Ranking minibinder variants against a Bacteroidota host attachment protein

The target was a host attachment protein from Bacteroidota, or possibly one domain of it. Its lysine-rich binding site combined the amino-terminal segment, neighboring strands and loops, and part of a helix.

Target sequence: MKTTKKLGIWMDHSMAHLMEFTSKHFEIETIESKLNNQEKNTNSAKSENSNFSKEKKQLFDYYKKIGEAIKNYKRVILFGPTDAKIELFNFLSEDTRFLKIKFEIKDTDKMTENQQHSFVKEYFSRA

Starting minibinder, 92 residues: MSEMARAIFILRAVLEKEYESHDDAHDRFWLTLNRLMDLAPEGSPERKRLDAIEKSYEAYDKATDKAFDELFIAVFDLRKATEAEEERRANQ

Co-folded model of the target and the binder:
């Protein structure tokens, strides 16, 4: 336990792939948003207010789960094609548990898993 | 942005750089200590002294991590209190 813990996260509003740099693992963990499953469940005779509230809560739960998985890392690079990474950063900035984590954010196109791993490896290797 | 809010932002930025420097020094210390421990034979008096240094550094590291936690929280609390007071005054 001697070196700074470093993590790359490729994410959008549907899923987050967490990749630890010091490991040769391609991916440590995948965290999925419940929003993806809700859009496939049709039969939506339910109220629009109910759907809006569920979507906000599911996004909150998604970002909360990501926070719990990353709280012990010191450097985190967030990347991906949507604004989800910015929303996560803002969400975590109001929680004192994450104040010491150095976050960096990079807009990228959609990536294969191999491209994601290479991005993380190159990003942390250049330091 | 008020003068107070700007000053707090700068204080946070300075604290962030201080913590980064501390983290870099931490990594350098561990790299050096590990090299020394590789040179010392298992069970030797030198190895016992290096083990004592390792334990002392772990205690130092734990204490400084706690101190940084407290500093970051204190600066965060100041920012939130300042924002709340400025909001209150703007609504008068």
């Amino acid at each position: 336990m001697k070196t700074t813990k470093k993590l790359g996260i490729w994410m959008d509003h549907s899923m987050a792939h967490l990749m630890e740099f010091t490991s040769k693992h391609f991916e440590i963990e995948t965290i999925e948003s419940k929003l993806n499953n809700q859009e496939k469940n049709t039969n939506s005779a339910k109220s629009e207010n109910s759907n809006f509230s569920k979507e906000k809560k599911q996004l909150f739960d998604y970002y909360k789960k990501i926070g719990e998985a990353i709280k012990n890392y010191k450097r985190v690079i967030l990347f991906g094609p949507t604004d989800a990474k910015i929303e996560l950063f803002n969400f975590l900035s109001e929680d004192t548990r994450f104040l010491k984590i150095k976050f960096e954010i990079k807009d990228t196109d959609k990536m294969t898993e191999n491209q994601q791993h290479s991005f993380v490896k190159e990003y942390f290797s250049r330091a | 942005m008020s003068e107070m809010a700007r000053a707090i932002f700068i204080l946070r930025a300075v604290l962030e750089k201080e913590y980064e420097s501390h983290d870099d020094a931490h990594d350098r210390f561990w790299l050096t200590l590990n090299r020394l421990m590789d040179l010392a034979p298992e069970g030797s008096p030198e190895r016992k002294r290096l083990d004592a240094i390792e334990k002392s550094y772990e205690a130092y590291d734990k204490a400084t991590d706690k101190a940084f936690d407290e500093l970051f929280i204190a600066v965060f609390d100041l920012r939130k209190a300042t924002e709340a007071e400025e909001e209150r005054r703007a609504n008068q």

The binder's first helix faced target Lys2, Thr4, Lys74, Arg75 and Lys102, while its second faced target Glu94, Thr96, Leu99 and Lys100. All structures and changes in binding were computed, not measured. Each trial mutated the parent sequence, meaning the best binder so far, and was compared with it.

Trial 1 introduced p.Ile73Leu in the second helix, where isoleucine grazed target Thr96 and Leu99. The mutation was predicted to leave complex formation essentially unaffected and was not kept. Leucine grazed the same pair, as might be expected when similarly sized hydrophobic side chains are exchanged.

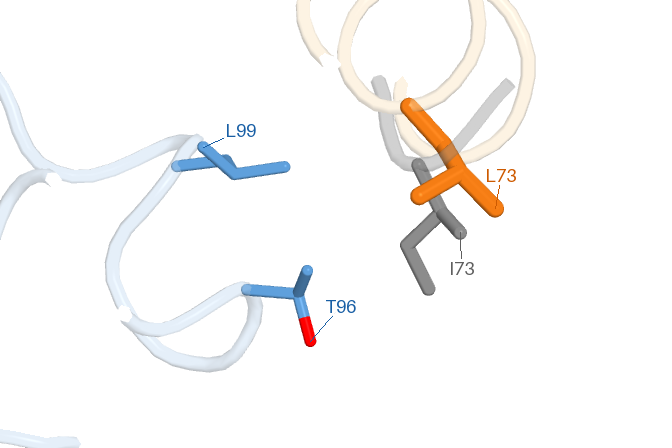
Binder p.Ile73Leu beside target Thr96 and Leu99, with the old side chain gray, the new one orange and target residues blue. Each close-up shows one of several predicted models, with close polar atoms joined by dashes; the text goes by what most predictions agree on, which may be fewer bonds.

Trial 2, p.Asn34Lys, replaced a first-helix asparagine that brushed target Lys2. Predicted binding stayed about level, and the parent sequence stood. Lysine found no lasting partner, suggesting that the original contact contributed little.

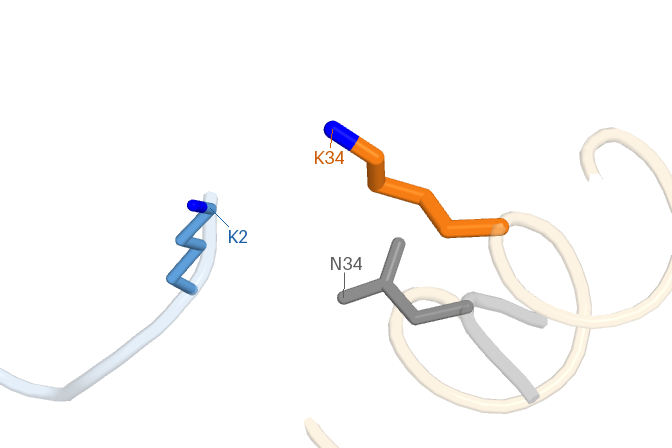
Binder p.Asn34Lys near target Lys2.

Trial 3, p.Trp30Gln + p.Phe76His, replaced a first-helix tryptophan resting against target Lys2 and a second-helix phenylalanine covering target Glu94, Thr96 and Leu99. The binder's modelled hold was weaker, and the pair was discarded. No reliable bound structure emerged. Lost hydrophobic packing was a plausible cause, but neither mutation could be singled out.

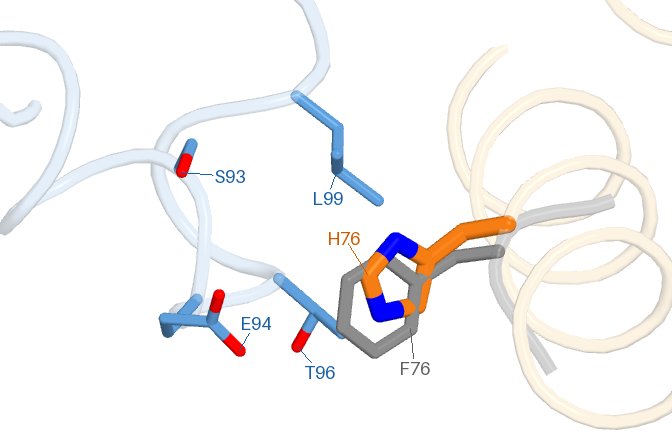
Binder p.Phe76His with target Ser93, Glu94, Thr96 and Leu99.

Trial 4 was p.Asp23Leu + p.Asp77Tyr. Binder Asp23, in the first helix, hydrogen-bonded to target Thr4 and formed a salt bridge with target Lys74; binder Asp77, in the second, had no stable contact. The variant was predicted to associate far more readily and became the parent sequence. Leucine packed against target Thr4 and Arg75, tyrosine brushed target Thr96, and binder Glu20 gained a salt bridge to target Arg75. Leucine may have suited the nonpolar portions of threonine and arginine, although the trial did not separate the two mutations.

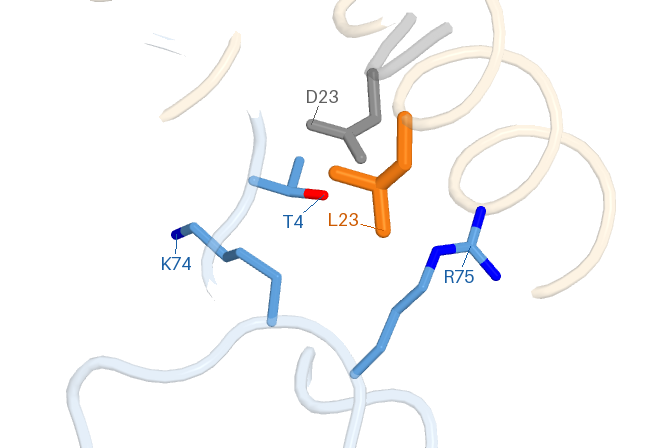
Binder p.Asp23Leu among target Thr4, Lys74 and Arg75.

Trial 5, p.Leu31Glu, changed a first-helix leucine lying against target Thr3. Computed affinity was roughly maintained, and leucine stayed. Glutamate only skimmed that threonine, so close packing here seemed dispensable.

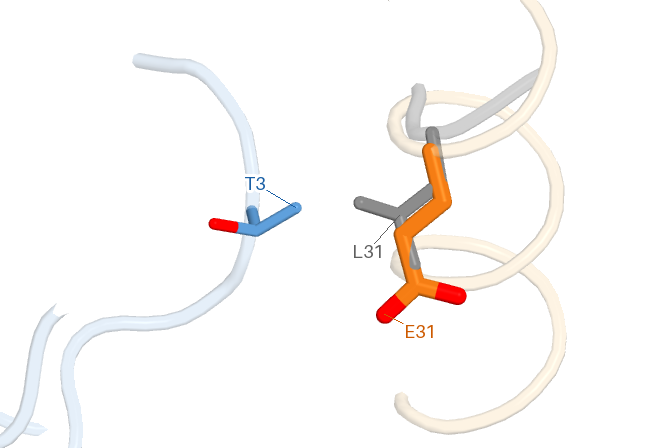
Binder p.Leu31Glu beside target Thr3.

Trial 6 made p.Asp65Met + p.Phe76Ile in the second helix. The aspartate formed salt bridges with target Lys74 and Lys100, while the phenylalanine covered target Glu94, Thr96 and Leu99. The pair was predicted to disfavor complex formation and was dropped. Methionine touched both lysines but could not pair with their charges, and isoleucine reached only target Leu99. Salt bridges from binder Asp69 and Lys80 also disappeared. Poorer charge pairing, reduced packing or both could have been responsible.

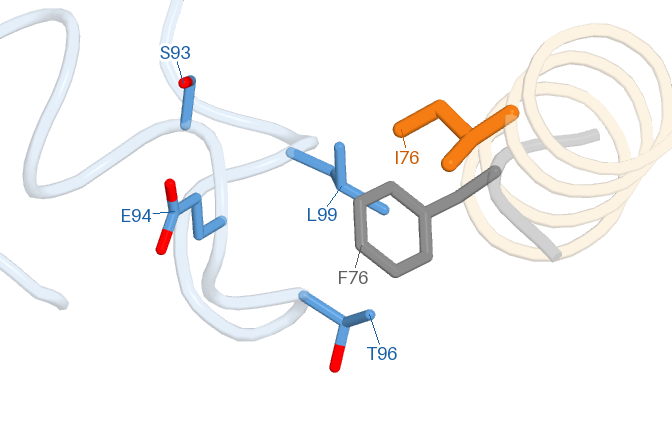
Binder p.Phe76Ile with target Ser93, Glu94, Thr96 and Leu99.

Trial 7 tested p.Asp27Thr. This first-helix aspartate lay against target Thr3 and Thr4, hydrogen-bonded to the latter's backbone and side chain, and formed a salt bridge with target Lys6. Predicted binding fell sharply, so aspartate was retained. Threonine kept only a hydrogen bond to target Thr4, and binder Glu20, Leu23 and His26 lost contacts too. The carboxylate probably anchored the target's amino-terminal segment in a way a neutral hydroxyl could not.

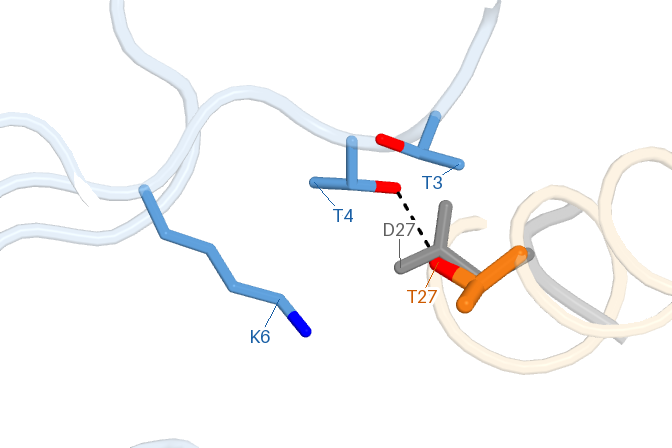
Binder p.Asp27Thr facing target Thr3, Thr4 and Lys6.

Trial 8, p.Asp24Thr + p.Tyr77Asn, replaced a first-helix aspartate salt-bridged to target Arg75 and the tyrosine grazing target Thr96. The variant's computed grip was weaker, and neither mutation was kept. Threonine hydrogen-bonded to the arginine, asparagine made no lasting contact, and binder Glu20 lost its salt bridge to target Lys102. Either the missing charge or the missing ring might have mattered.

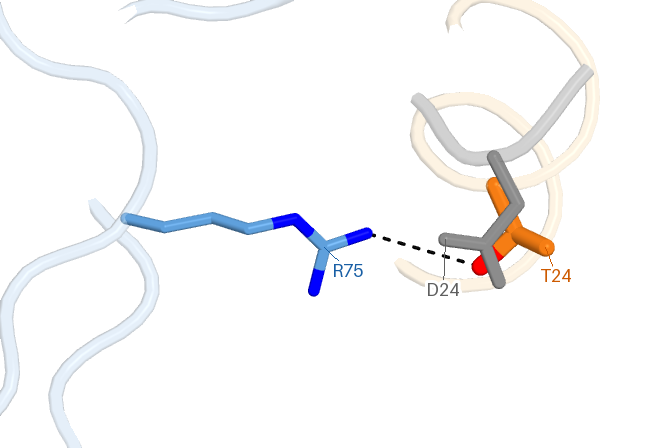
Binder p.Asp24Thr beside target Arg75.

Trial 9, p.Phe76Ser, removed just the ring covering target Glu94, Thr96 and Leu99. The variant was predicted to associate less readily than the parent sequence and was set aside. Serine scarcely reached target Leu99, and the salt bridge between binder Lys80 and target Glu94 vanished. This patch appeared to need a broad hydrophobic side chain.

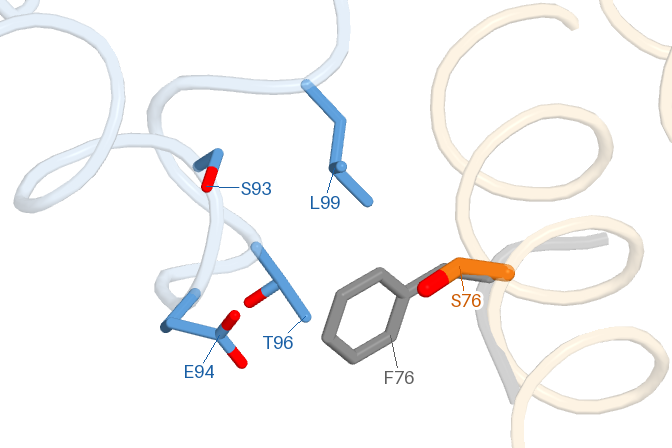
Binder p.Phe76Ser with target Ser93, Glu94, Thr96 and Leu99.

Trial 10, p.Leu23Val + p.Phe76Leu, altered the leucine against target Thr4 and Arg75 and the ring over target Glu94, Thr96 and Leu99. Predicted affinity decreased greatly, and the parent sequence stood. The complex was too uncertain to assign contacts. Both replacements were hydrophobic but smaller, hinting that reach or shape mattered at one or both positions.

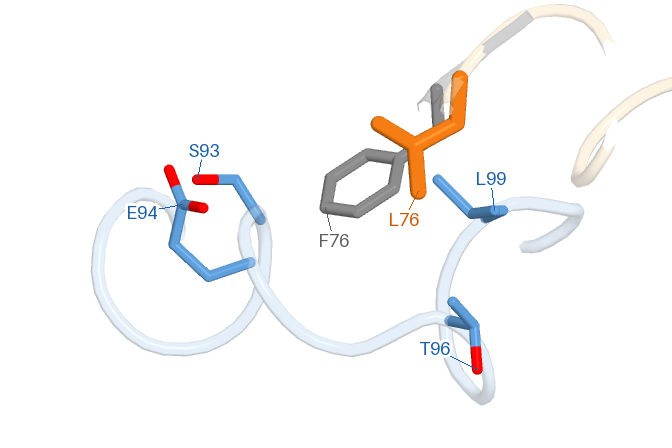
Binder p.Phe76Leu with target Ser93, Glu94, Thr96 and Leu99.

Trial 11, p.Leu31Lys + p.Tyr77Asn, replaced the leucine resting on target Thr3 and the tyrosine brushing target Thr96. In the model, the pair disfavored complex formation, and it was rejected. Neither new residue held a contact. The asparagine, shared with trial 8, was a reasonable suspect, but adding lysine near a positively charged site might also have hurt.

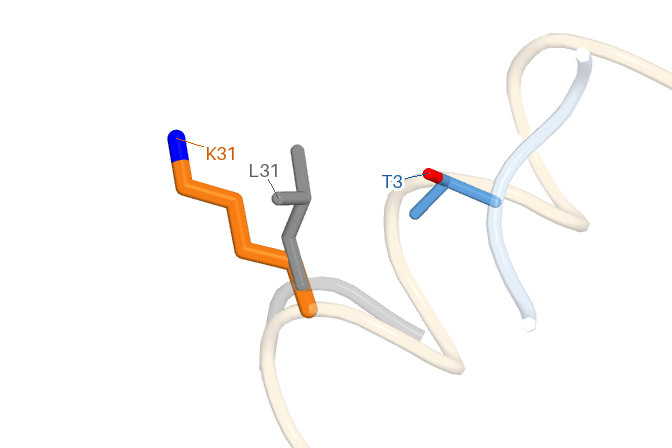
Binder p.Leu31Lys near target Thr3.

Trial 12 combined p.Leu23Phe + p.Asp27Asn. The leucine touched target Thr4 and Arg75, and the aspartate engaged target Thr3, Thr4 and Lys6. Computed binding dropped steeply, and both mutations were discarded. Without a trustworthy bound structure, contacts could not explain the result. Losing the negative charge would fit trial 7, though crowding by phenylalanine was also possible.

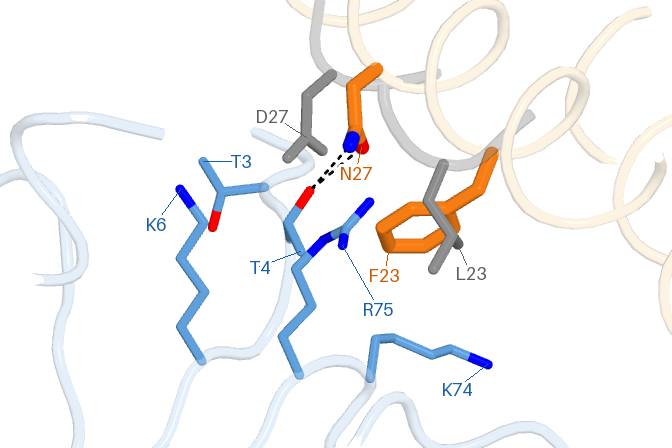
Binder p.Leu23Phe + p.Asp27Asn with target Thr3, Thr4, Lys6, Lys74 and Arg75.

Trial 13, p.Asp24Asn, neutralized the aspartate paired with target Arg75. The binder's predicted hold was about unchanged, and the parent sequence remained. Asparagine hydrogen-bonded to the same arginine, so a polar partner apparently sufficed. This added to the suspicion around p.Tyr77Asn in trial 8, without clearing the threonine used there.

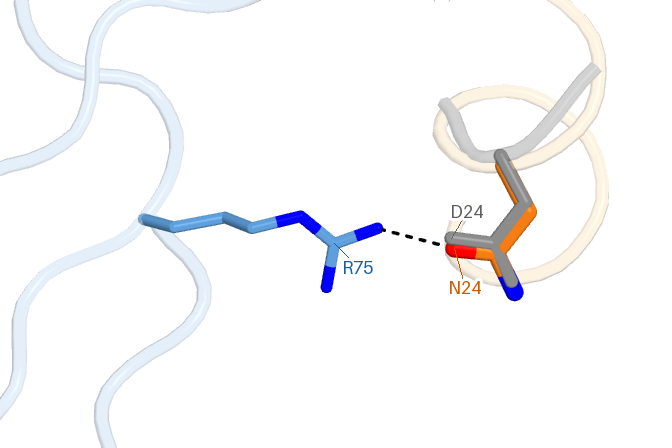
Binder p.Asp24Asn beside target Arg75.

Trial 14, p.Ile73Phe, enlarged the residue that grazed target Thr96 and Leu99. The modelled variant associated about as readily as the parent sequence and was not adopted. Phenylalanine packed against both residues, while binder His26 lost its packing against target Thr3 and Thr4. The local gain may have been offset, or simply worth little.

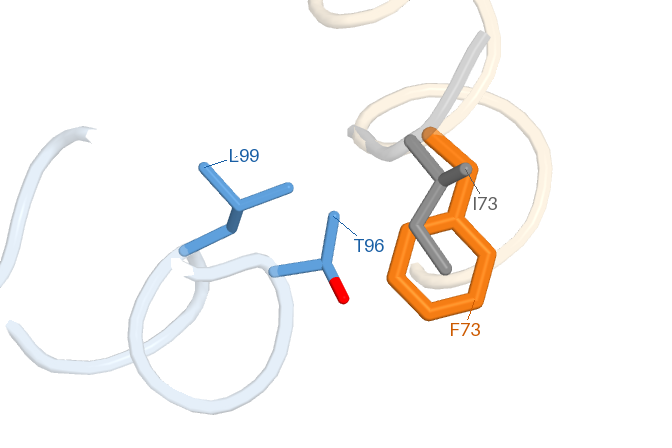
Binder p.Ile73Phe beside target Thr96 and Leu99.

Trial 15, p.Trp30Ala + p.Asn34Asp, replaced the tryptophan against target Lys2 and the asparagine that now skimmed target Met1. Predicted affinity increased, and both mutations entered the parent sequence. Alanine packed against target Met1, and aspartate hydrogen-bonded to its backbone. Binder His26, Phe29 and Glu54 also gained contacts with that methionine, although binder Glu58 lost a salt bridge to target Lys2. Removing the bulky ring may have opened a pocket while aspartate secured the chain's end, but their separate contributions were unresolved.

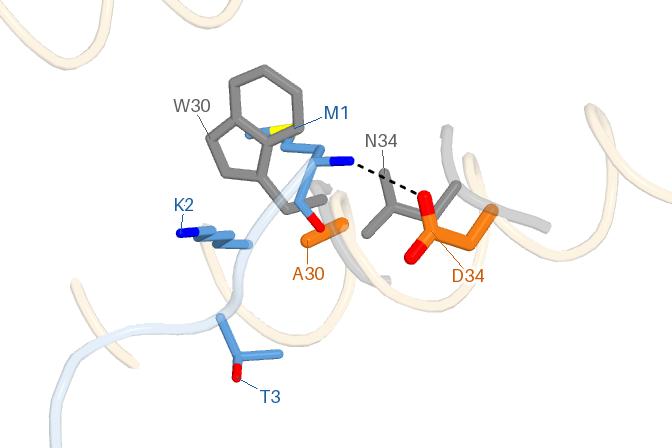
Binder p.Trp30Ala + p.Asn34Asp with target Met1, Lys2 and Thr3.

Trial 16, p.Asp24Trp + p.Asp27Gln, replaced one aspartate paired with target Arg75 and another holding target Thr3, Thr4 and Lys6. The combination was predicted to disfavor complex formation strongly and was dropped. Tryptophan found no stable partner, and glutamine merely brushed target Thr4 and Lys6. Losing the polar network at binder position 27 was a likely contributor, though the bulky tryptophan could have added to the cost.

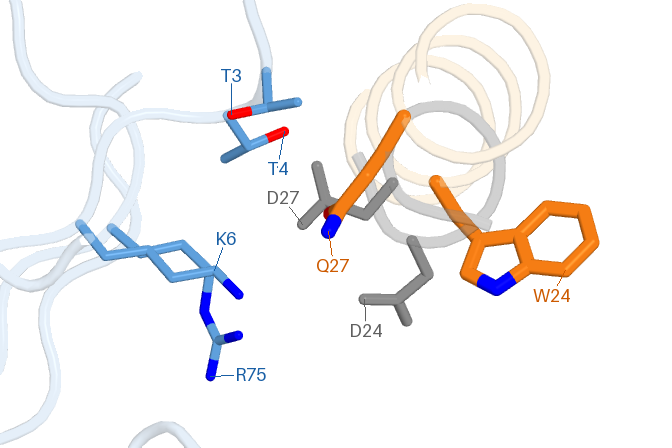
Binder p.Asp24Trp + p.Asp27Gln with target Thr3, Thr4, Lys6 and Arg75.

Trial 17 made p.Ser56Arg + p.Tyr77Phe in the second helix. The serine had no persistent contact, while the tyrosine by now packed against target Thr96. Expected binding held about steady, and neither mutation was carried forward. Arginine also lacked a partner, and phenylalanine preserved the packing, suggesting that the tyrosine's hydroxyl was unnecessary.

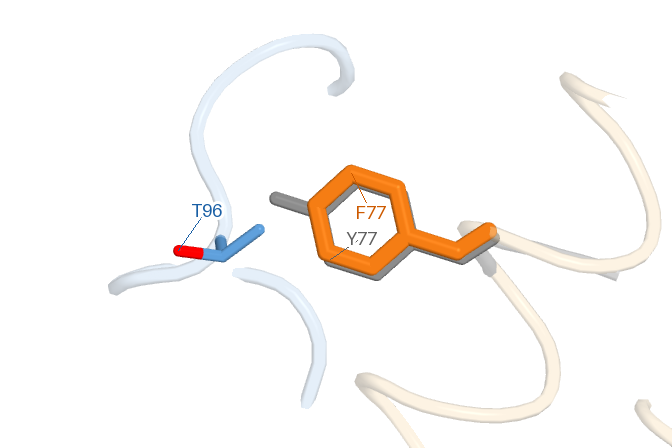
Binder p.Tyr77Phe beside target Thr96.

Trial 18, p.Leu23His, changed the leucine then nestled against target Thr4, Lys74 and Arg75. The binder's modelled hold was far weaker, so leucine stayed. Histidine touched the first two residues but not target Arg75, which also lost its salt bridges to binder Glu20 and Asp24. A rigid, polar ring probably fitted this space poorly and disturbed the neighboring charge pairs.

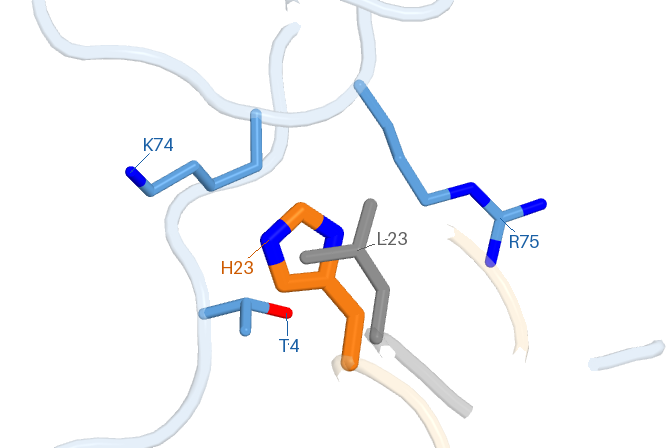
Binder p.Leu23His among target Thr4, Lys74 and Arg75.

Trial 19, p.Glu20Tyr, replaced a first-helix glutamate that formed a salt bridge with target Arg75 and lay against target Lys102. The variant was predicted to associate more readily and became the parent sequence. Tyrosine packed against target Lys102, while target Arg75 gained a salt bridge to binder Asp27 and traded packing against binder Leu23 for a hydrogen bond to its backbone. The ring may have suited the lysine's hydrocarbon stem, with the arginine's new partners compensating for the lost glutamate.

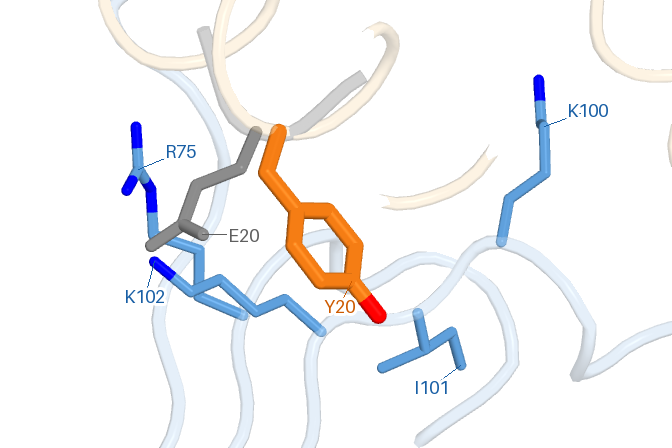
Binder p.Glu20Tyr with target Arg75, Lys100, Ile101 and Lys102.

The best design overall carried p.Glu20Tyr + p.Asp23Leu + p.Trp30Ala + p.Asn34Asp + p.Asp77Tyr. Its predicted binding was far better than the starting design's, and its interface was modelled with confidence.

Final sequence: MSEMARAIFILRAVLEKEYYSHLDAHDRFALTLDRLMDLAPEGSPERKRLDAIEKSYEAYDKATDKAFDELFIAVFYLRKATEAEEERRANQ

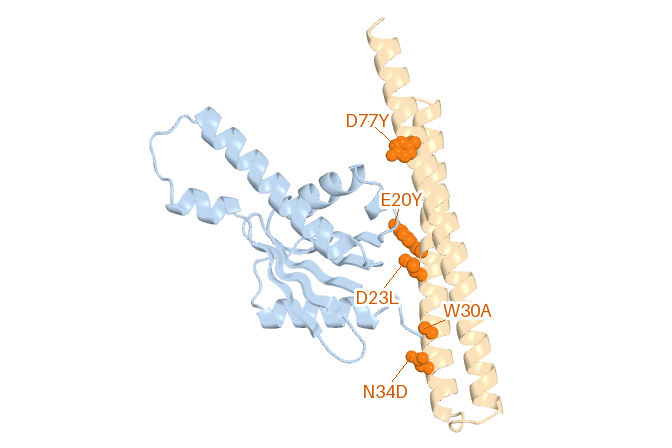
The final complex, with the target pale blue, the binder pale orange and side chains that differ from the start as orange spheres.

On the binder's first helix, the predictions favored Asp27 as a charged anchor for target Thr4, Lys6 and Arg75, aliphatic Leu23 beside it, and aromatic Tyr20 against target Lys102. They also favored small Ala30 together with acidic Asp34 around target Met1, and accepted aspartate or asparagine at binder position 24. On the second helix, they favored the broad ring of Phe76 over target Glu94, Thr96 and Leu99 and, less certainly, an aromatic residue at binder position 77. The best model also kept acidic binder Asp65 and Asp69 against target Lys100, with basic binder Arg79 and Lys80 against target Glu94.

The changes tried at binder position 73 made little predicted difference. The clearest things to avoid were neutralizing Asp27, exchanging Leu23 for a polar ring and shrinking Phe76. Despite the site's positive charge, the predictions favored a binder that combined precisely placed acids with well-fitted hydrophobic side chains.